A tyrosine in a strand of the target, with a lysine and a phenylalanine following it, marks the site examined here. The target is a putative Se/S carrier protein-like domain-containing protein from Helicobacter sp. MIT 99-5507, possibly one domain of it, and the binder is a nanobody, numbered sequentially along its chain. All structures are computer models, and every effect on binding is predicted from them rather than measured.

Target: MQKKKNKAMKGYLIFDVDFYAFQVEKLLKQSKISHKITTIPREISSDCGIAIYIDDFSLVDLLLTNYNIPYKFKEIKN

Starting nanobody: QVQLQESGGGLVQAGGSLRLSCAASGRTSDLSTMGWFRQAPGKEREFVTAISWSSGATNYADSVKGRFTISRDNAKNTAYLQMNSLKPEDTAVYYCAGAELLGVTRLEYFAYWGQGTQVTVSS

In silico complex, binder last:
């Protein structure tokens, strides 16, 4: 029986300033990691700003570990 | 709001091992990153290692890579630092630290600190 992989956590990367969001977007593009630039969903925050939707938080967090770009992650569960 | 308490420091011979623990209490849902910094006499406090609370992703300073291992037990709100192959230059006060942000290794991003535990490695 094929072992089922752990389900990837999906959600939004949220940044204090848009500059950090664009830095992370560049890294995700270079690493060919699936993502989408969007605005912060109102359900998460009333603040305006750029967020990055991702579908594999562990992969992204591992990628970003050595770049020292601060962020928050807000998981979206279905 | 978050309190951090280190334990496990002490005196050990060069080549030996030591395990530090850092227990978090209070509003621990605010913690995204836990790690250790250290400060030797006359030196600046420096990053040693950190772990993402949720993903388990780790970062290590070059000076400890391959010798130190950080882990966490989310159920106990506790992070552990296994220190192997200790050298006299590892002698320092080790501070447990916590951050609300991910992707951080710089001292100014860590808002929560323990009191520190002394690690002394003799020749």
């Amino acid at each position: 029986m094929q072992k089922k992989k752990n389900k990837a956590m999906k959600g939004y990367l949220i940044f204090d300033v848009d500059f950090y969001a664009f830095q992370v977007e560049k890294l995700l593009k270079q690493s060919k990691i699936s993502h989408k630039i969007t605005t912060i969903p109102r359900e998460i925050s009333s603040d305006c700003g750029i967020a990055i939707y991702i579908d594999d938080f562990s992969l992204v967090d591992l990628l970003l570990t050595n770049y020292n770009i601060p962020y928050k992650f807000k998981e979206i569960k279905n | 709001q978050v309190q951090l308490q280190e334990s496990g420091g002490g005196l050990v011979q060069a080549g030996g091992s030591l395990r530090l623990s850092c227990a978090a209490s209070g509003r621990t849902s605010d913690l995204s990153t836990m790690g250790w910094f250290r400060q030797a006499p006359g030196k600046e406090r420096e990053f040693v290692t950190a772990i993402s609370w949720s993903s388990g992703a780790t970062n290590y300073a070059d000076s400890v890579k391959g010798r130190f291992t950080i882990s966490r037990d989310n159920a106990k709100n506790t992070a552990y630092l296994q220190m192997n192959s200790l050298k006299p230059e590892d002698t320092a006060v080790y501070y447990c630290a916590g951050a609300e942000l991910l992707g951080v290794t710089r001292l100014e991003y860590f808002a929560y600190w323990g009191q520190g535990t002394q690690v002394t490695v003799s020749s």

In the starting model, CDR2 meets a target helix, where binder Ser52 and Ser55 hydrogen-bond to Asp61 and binder Asn59 to the backbone of Thr65. CDR3 runs along target residues Asn68 to Lys72, pairing backbone to backbone with Ile69 and Tyr71. Each trial mutates the binder and is compared with the incumbent, the best design so far.

## Trial 1: Leu101Val, Leu102Asn, Thr105Ile

Binder Leu101 contacts target Pro70 and Lys72, Leu102 contacts Phe57 and Tyr71, and Thr105 hydrogen-bonds to Asn68. The triple mutant scores below the starting design. Val101 adds Tyr71 and Ile105 rests against Asn68, but Asn102 loses Phe57. A small polar residue may suit this aromatic patch poorly, though the mutations are not separated.

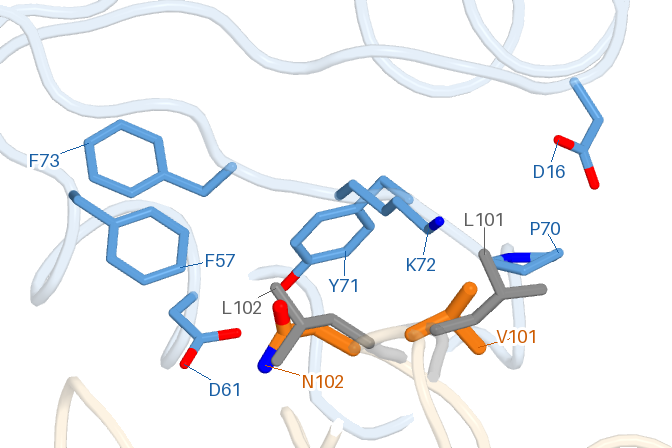
Leu102Asn and Leu101Val near target Phe57, Pro70, Tyr71 and Lys72, with old side chains in gray, new ones in orange and target residues in blue. Each close-up shows one of several predicted models, with close polar atoms joined by dashes; the text follows the consensus of the predictions, so the two can differ.

## Trial 2: Ser54Arg

Ser54, in CDR2, only grazes target Met9 and Phe57. Arginine here is predicted to strengthen binding, and the mutant becomes the incumbent. Arg54 lies against Met9 and Phe73 and forms a salt bridge with Glu75. Its length probably lets it cover nonpolar surface while delivering a positive charge to the carboxylate.

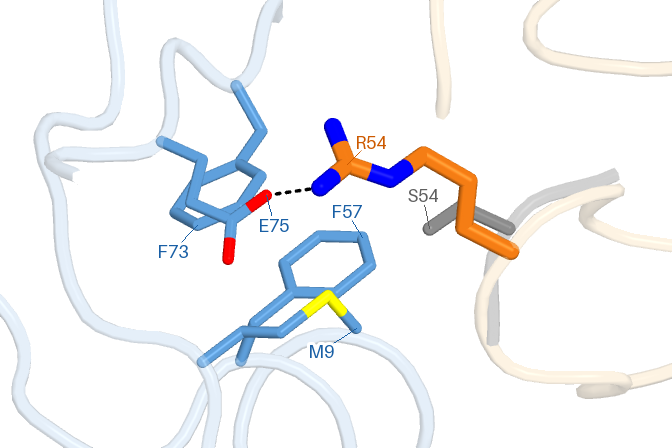
Ser54Arg with target Met9, Phe57, Phe73 and Glu75.

## Trial 3: Ala57Glu, Tyr109Met

Binder Ala57 touches target Leu62, and Tyr109 touches Pro70. The predicted effect is strongly negative. The model finds no reliable binding arrangement, so new contacts cannot be assigned. A glutamate near target Asp61 and Leu62 could be unfavorable, but either mutation may be responsible.

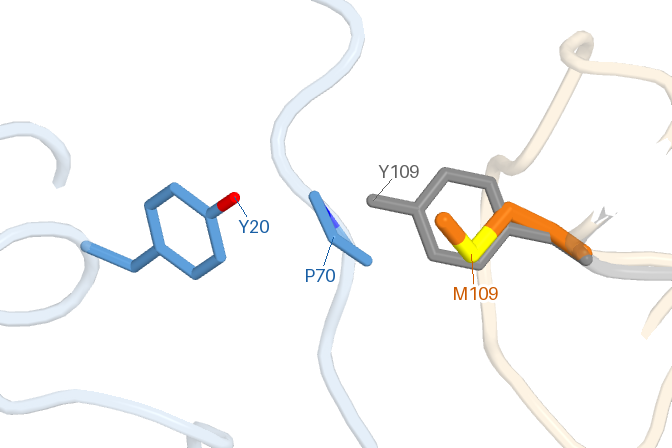
Tyr109Met, with the variant laid onto the earlier design's pose, near target Tyr20 and Pro70.

## Trial 4: Ala57Tyr

This trial changes only Ala57, the binder's small contact with target Leu62. The result is a large predicted loss. Tyr57 contacts Asp61 and Leu62, and binder Glu100 gains a salt bridge with Lys72, but Arg54 loses Phe73 and Ser55 loses Ser58. The bulky ring probably shifts CDR2 from its seat on the helix.

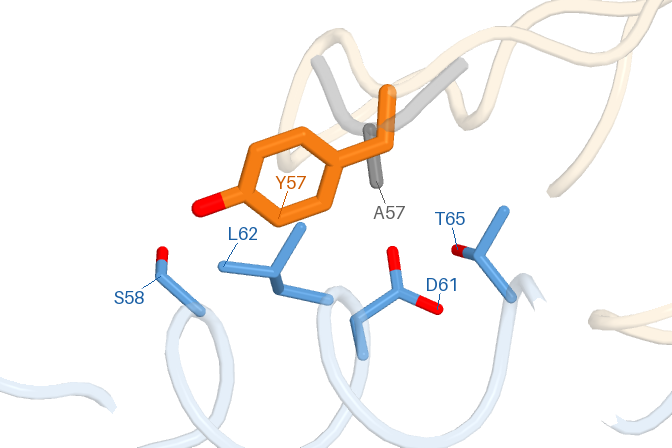
Ala57Tyr with target Ser58, Asp61, Leu62 and Thr65.

## Trial 5: Arg54Ser, Leu101Trp

Arg54 engages target Met9, Phe73 and Glu75, while Leu101 contacts Lys72 in the incumbent. Predicted affinity decreases sharply. Trp101 spreads across Phe15, Asp16 and Pro70 to Lys72, but Ser54 merely brushes Phe57. Undoing the arginine likely explains part of the drop, and the broad tryptophan contact does not compensate.

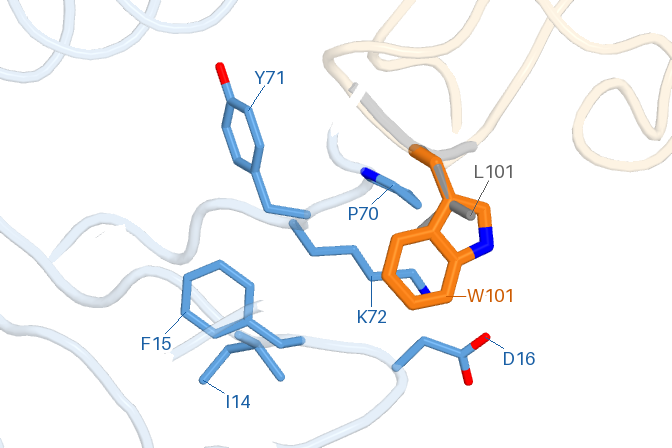
Leu101Trp with target Phe15, Asp16, Pro70, Tyr71 and Lys72.

## Trial 6: Thr58Gln, Gly103Arg

Binder Thr58 makes marginal contact with target Thr65 and Asn66, and Gly103 pairs with the backbone of Ile69. The variant scores far below the incumbent and yields no dependable model of the complex. Close backbone pairing may leave no room for an arginine at 103, although Thr58Gln could also contribute.

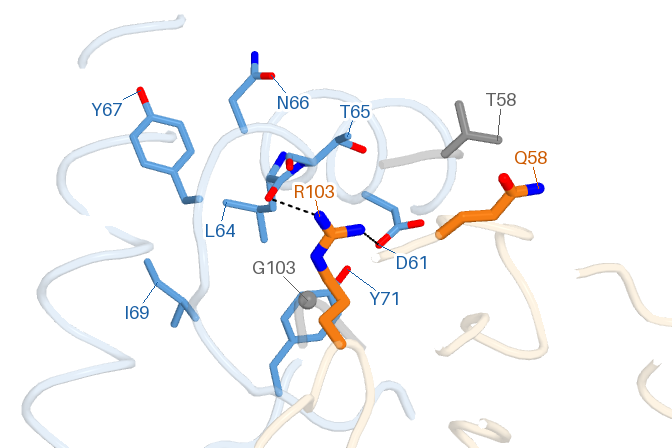
Gly103Arg and Thr58Gln near target Leu64, Thr65, Asn66, Ile69 and Tyr71.

## Trial 7: Arg54Lys, Val104Leu

Arg54 supplies the salt bridge to target Glu75, and Val104 sits against Pro70. Together the mutations are predicted to weaken binding greatly, and the nanobody cannot be placed with confidence. Lysine keeps the charge but lacks arginine's flat guanidinium group, while leucine might crowd Pro70. The trial cannot distinguish these explanations.

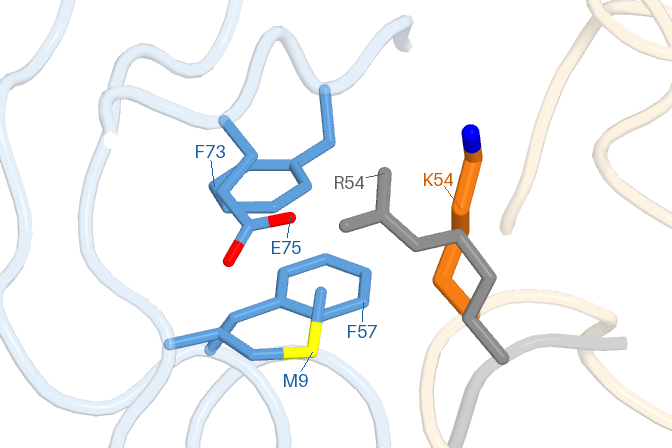
Arg54Lys with target Met9, Phe57, Phe73 and Glu75.

## Trial 8: Leu101Tyr, Leu102Tyr, Thr105Ile

Leu101 contacts target Lys72, Leu102 contacts Phe57 and Tyr71, and Thr105 hydrogen-bonds to Asn68. Predicted affinity increases, and all three mutations are carried forward.

Tyr101 hydrogen-bonds to Asp16 and covers Pro70 to Lys72. Tyr102 keeps the leucine's contacts and adds Phe73, while Ile105 rests against Asn68. Elsewhere, binder Glu100 forms a salt bridge with Lys72, Arg106 touches Asn68, and Tyr109 hydrogen-bonds to Tyr20. The rings plausibly fill out the surface around the strand, but this trial does not apportion the credit.

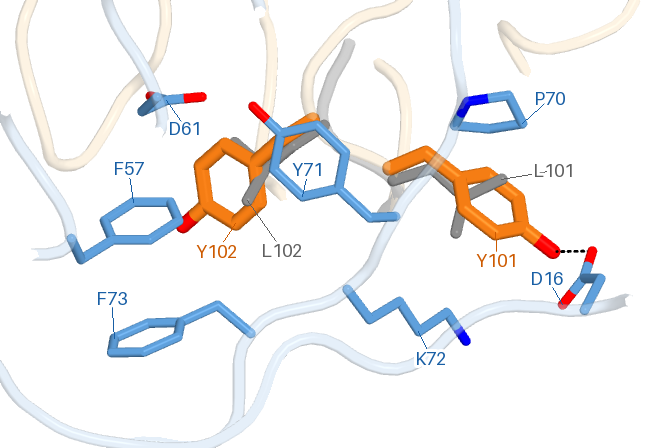
Leu102Tyr and Leu101Tyr with target Asp16, Phe57, Pro70, Tyr71, Lys72 and Phe73.

## Trial 9: Tyr102Ile

Binder Tyr102 lies against target Phe57, Tyr71 and Phe73. Its replacement produces a large predicted loss. Ile102 keeps the backbone bond and contact with Tyr71 but reaches neither phenylalanine. Binder Tyr109 gains a hydrogen bond to Asp16, while CDR2 loses contacts with Ser58, Asp61 and Leu62. A short, beta-branched side chain apparently cannot span the aromatic patch.

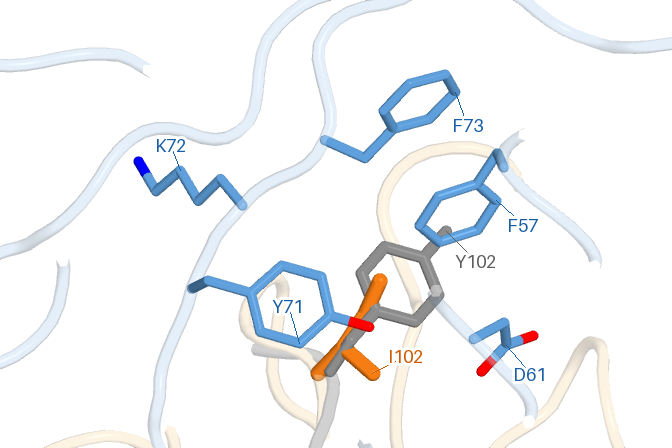
Tyr102Ile with target Phe57, Tyr71 and Phe73.

## Trial 10: Ala99Ser, Tyr109Asn

Ala99 has no stable target contact, whereas Tyr109 hydrogen-bonds to target Tyr20 and touches Pro70. The predicted effect is positive, and the double mutant becomes the incumbent. Ser99 also lacks steady contact, and Asn109 hydrogen-bonds to Asn68 instead. Binder Glu100 and Tyr102 now lean on Lys72, and Ile105 reaches Asn66. CDR3 may settle more closely, through either mutation or both.

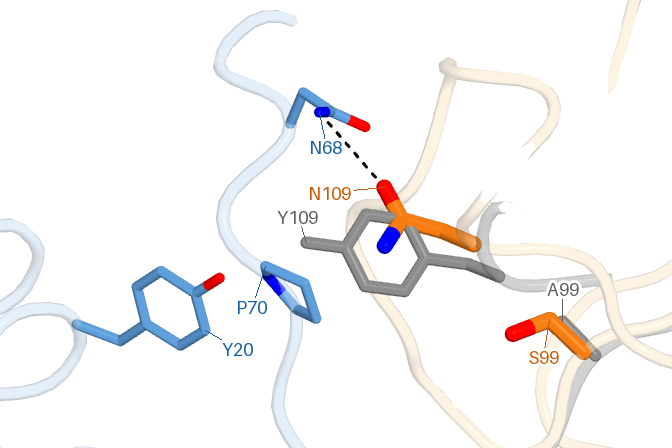
Tyr109Asn and Ala99Ser near target Tyr20, Asn68 and Pro70.

## Trial 11: Tyr101Ile, Tyr102Asn

Between them, these binder tyrosines contact target Asp16, Phe57 and Pro70 to Phe73. The variant scores far below the incumbent. Ile101 retains only Pro70 and Tyr71. Asn102 adds a hydrogen bond to the Tyr71 backbone but loses Phe57, Lys72 and Phe73. The added polar contact seems a poor substitute for the surface the rings cover.

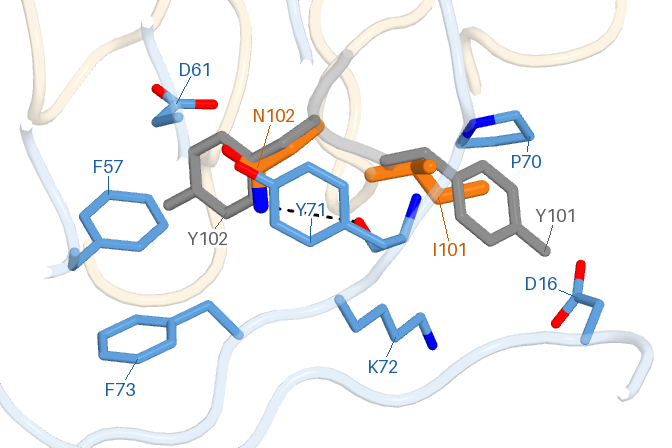
Tyr102Asn and Tyr101Ile with target Asp16, Phe57, Tyr71, Lys72 and Phe73.

## Trial 12: Tyr101Ile

Here the only residue replaced is Tyr101, which hydrogen-bonds to target Asp16 and covers Pro70 to Lys72. Predicted affinity falls steeply. Ile101 still touches Pro70 to Lys72 but loses Asp16, and binder Glu100 loses its salt bridge with Lys72. Tyrosine therefore appears to matter both for reaching the aspartate and for positioning its neighbor.

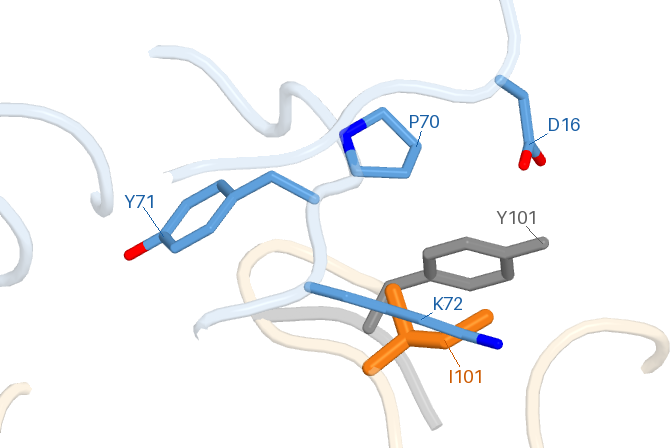
Tyr101Ile with target Asp16, Pro70, Tyr71 and Lys72.

## Trial 13: Ile105Ala

Ile105 contacts target Asn66 and Asn68, and its backbone hydrogen-bonds to Asn68. Predicted binding is essentially unchanged, so the incumbent stays. Ala105 keeps only the backbone bond, and binder Arg106 and Asn109 lose their hydrogen bonds to Asn68. Those bonds and the isoleucine side chain seem to contribute little.

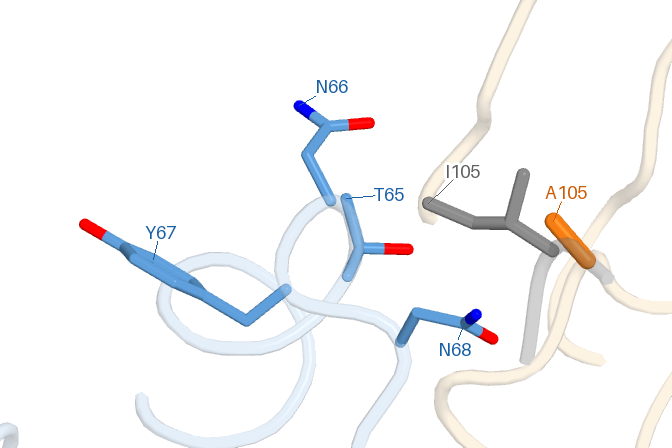
Ile105Ala with target Thr65, Asn66, Tyr67 and Asn68.

## Trial 14: Arg54Asn, Glu100Asp

In the incumbent, Arg54 contacts target Met9 and Phe57 and pairs with Glu75, while Glu100 pairs with Lys72. The mutations are predicted to weaken binding. Asn54 keeps only Phe57, and Asp100 scarcely reaches Lys72. Both salt bridges disappear, suggesting that reach matters as well as charge, though the separate costs are unknown.

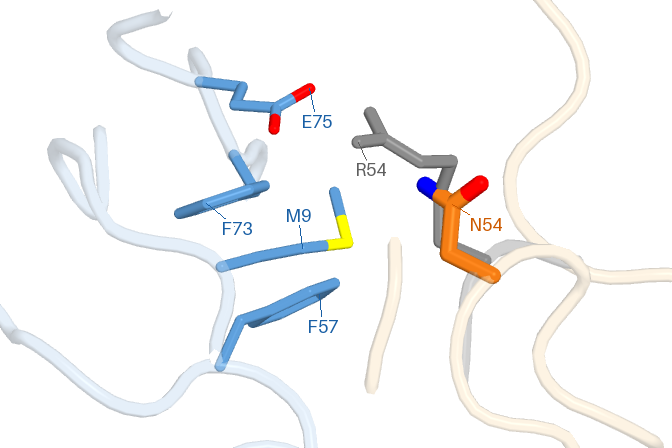
Arg54Asn with target Met9, Phe57, Phe73 and Glu75.

## Trial 15: Tyr101Leu

This mutation returns Tyr101, the partner of target Asp16 and Pro70 to Lys72, to its starting identity. The outcome is a predicted loss, milder than with isoleucine. Leu101 touches only Lys72, and binder Glu100 again loses its salt bridge. The missing ring and hydroxyl probably account for the drop, but the contacts do not explain why leucine fares better than isoleucine.

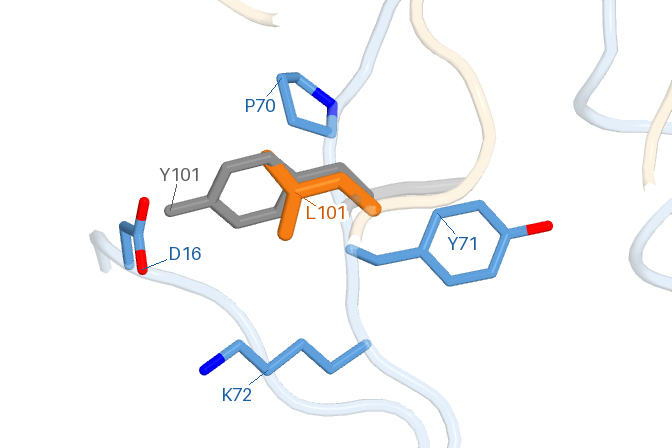
Tyr101Leu with target Asp16, Pro70, Tyr71 and Lys72.

## Trial 16: Arg54Leu, Tyr102Leu, Ile105Thr

Arg54 engages target Met9, Phe57 and Glu75, Tyr102 covers Phe57 and Tyr71 to Phe73, and Ile105 contacts Asn66 and Asn68. The combination scores below the incumbent. Leu54 touches Phe57 and Phe73 but cannot form a salt bridge, Leu102 loses Lys72 and Phe73, and Thr105 keeps only the backbone bond. Since position 105 tolerates alanine, the changes at 54 and 102 are the likelier causes.

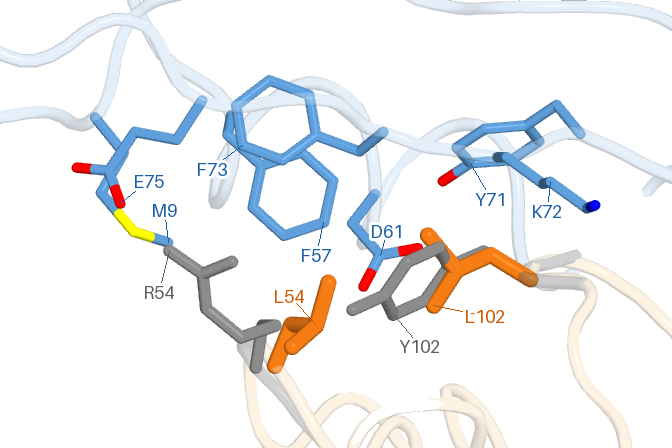
Tyr102Leu and Arg54Leu with target Met9, Phe57, Tyr71, Phe73 and Glu75.

## Trial 17: Arg54Ile, Gly103Ile

Arg54 pairs with target Glu75, and Gly103 makes backbone hydrogen bonds with Asn68 and Ile69. The predicted effect is strongly negative, and no credible docked arrangement emerges. Isoleucine cannot supply the charge at 54 and may obstruct backbone pairing at 103. Both Gly103 substitutions fare this way, but neither is tested alone.

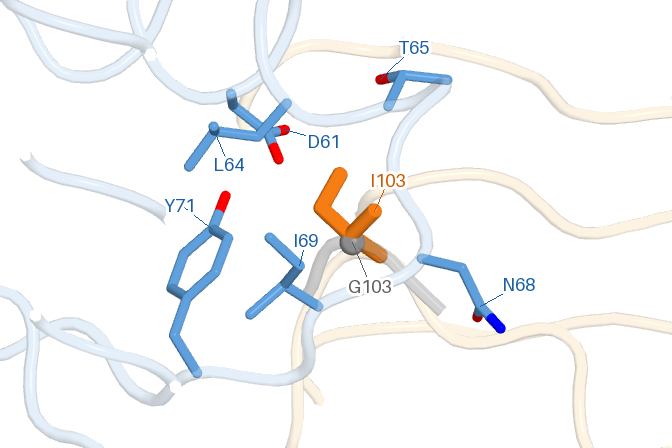
Gly103Ile with target Leu64, Thr65, Asn68, Ile69 and Tyr71.

## Final design

The best design is the incumbent from trial 10, carrying Ser54Arg, Ala99Ser, Leu101Tyr, Leu102Tyr, Thr105Ile and Tyr109Asn. It scores far above the starting nanobody, and its interface is modelled with confidence.

Final sequence: QVQLQESGGGLVQAGGSLRLSCAASGRTSDLSTMGWFRQAPGKEREFVTAISWRSGATNYADSVKGRFTISRDNAKNTAYLQMNSLKPEDTAVYYCAGSEYYGVIRLENFAYWGQGTQVTVSS

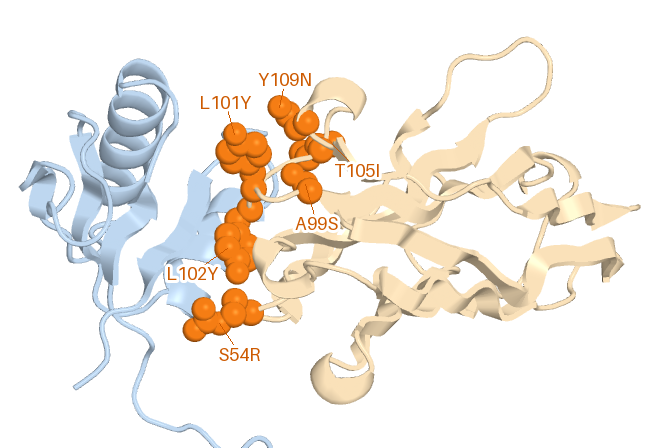
The whole final complex, with the target in pale blue, the binder in pale orange and side chains that differ from the start as orange spheres.

## What the target wants

The predictions favor a CDR3 that pairs with the target backbone from Asn68 to Tyr71 and carries tyrosines at binder positions 101 and 102. Tyr101 hydrogen-bonds to target Asp16, and Tyr102 covers the aromatic patch of Phe57, Tyr71 and Phe73. They also favor long charged side chains: arginine at 54 for target Glu75 and, less certainly, glutamate at 100 for Lys72.

Against the helix, the models favor a small residue at binder position 57, while Ser52 and Ser55 hold Asp61 without being tested by mutation. Position 105 accepts isoleucine or alanine, and Ser99 and Asn109 are supported only as a pair.

The predictions argue against bulk at 57, aliphatic replacements for either tyrosine, and giving up Arg54. Gly103 and Val104 are best left alone, although that evidence comes only from combined mutations.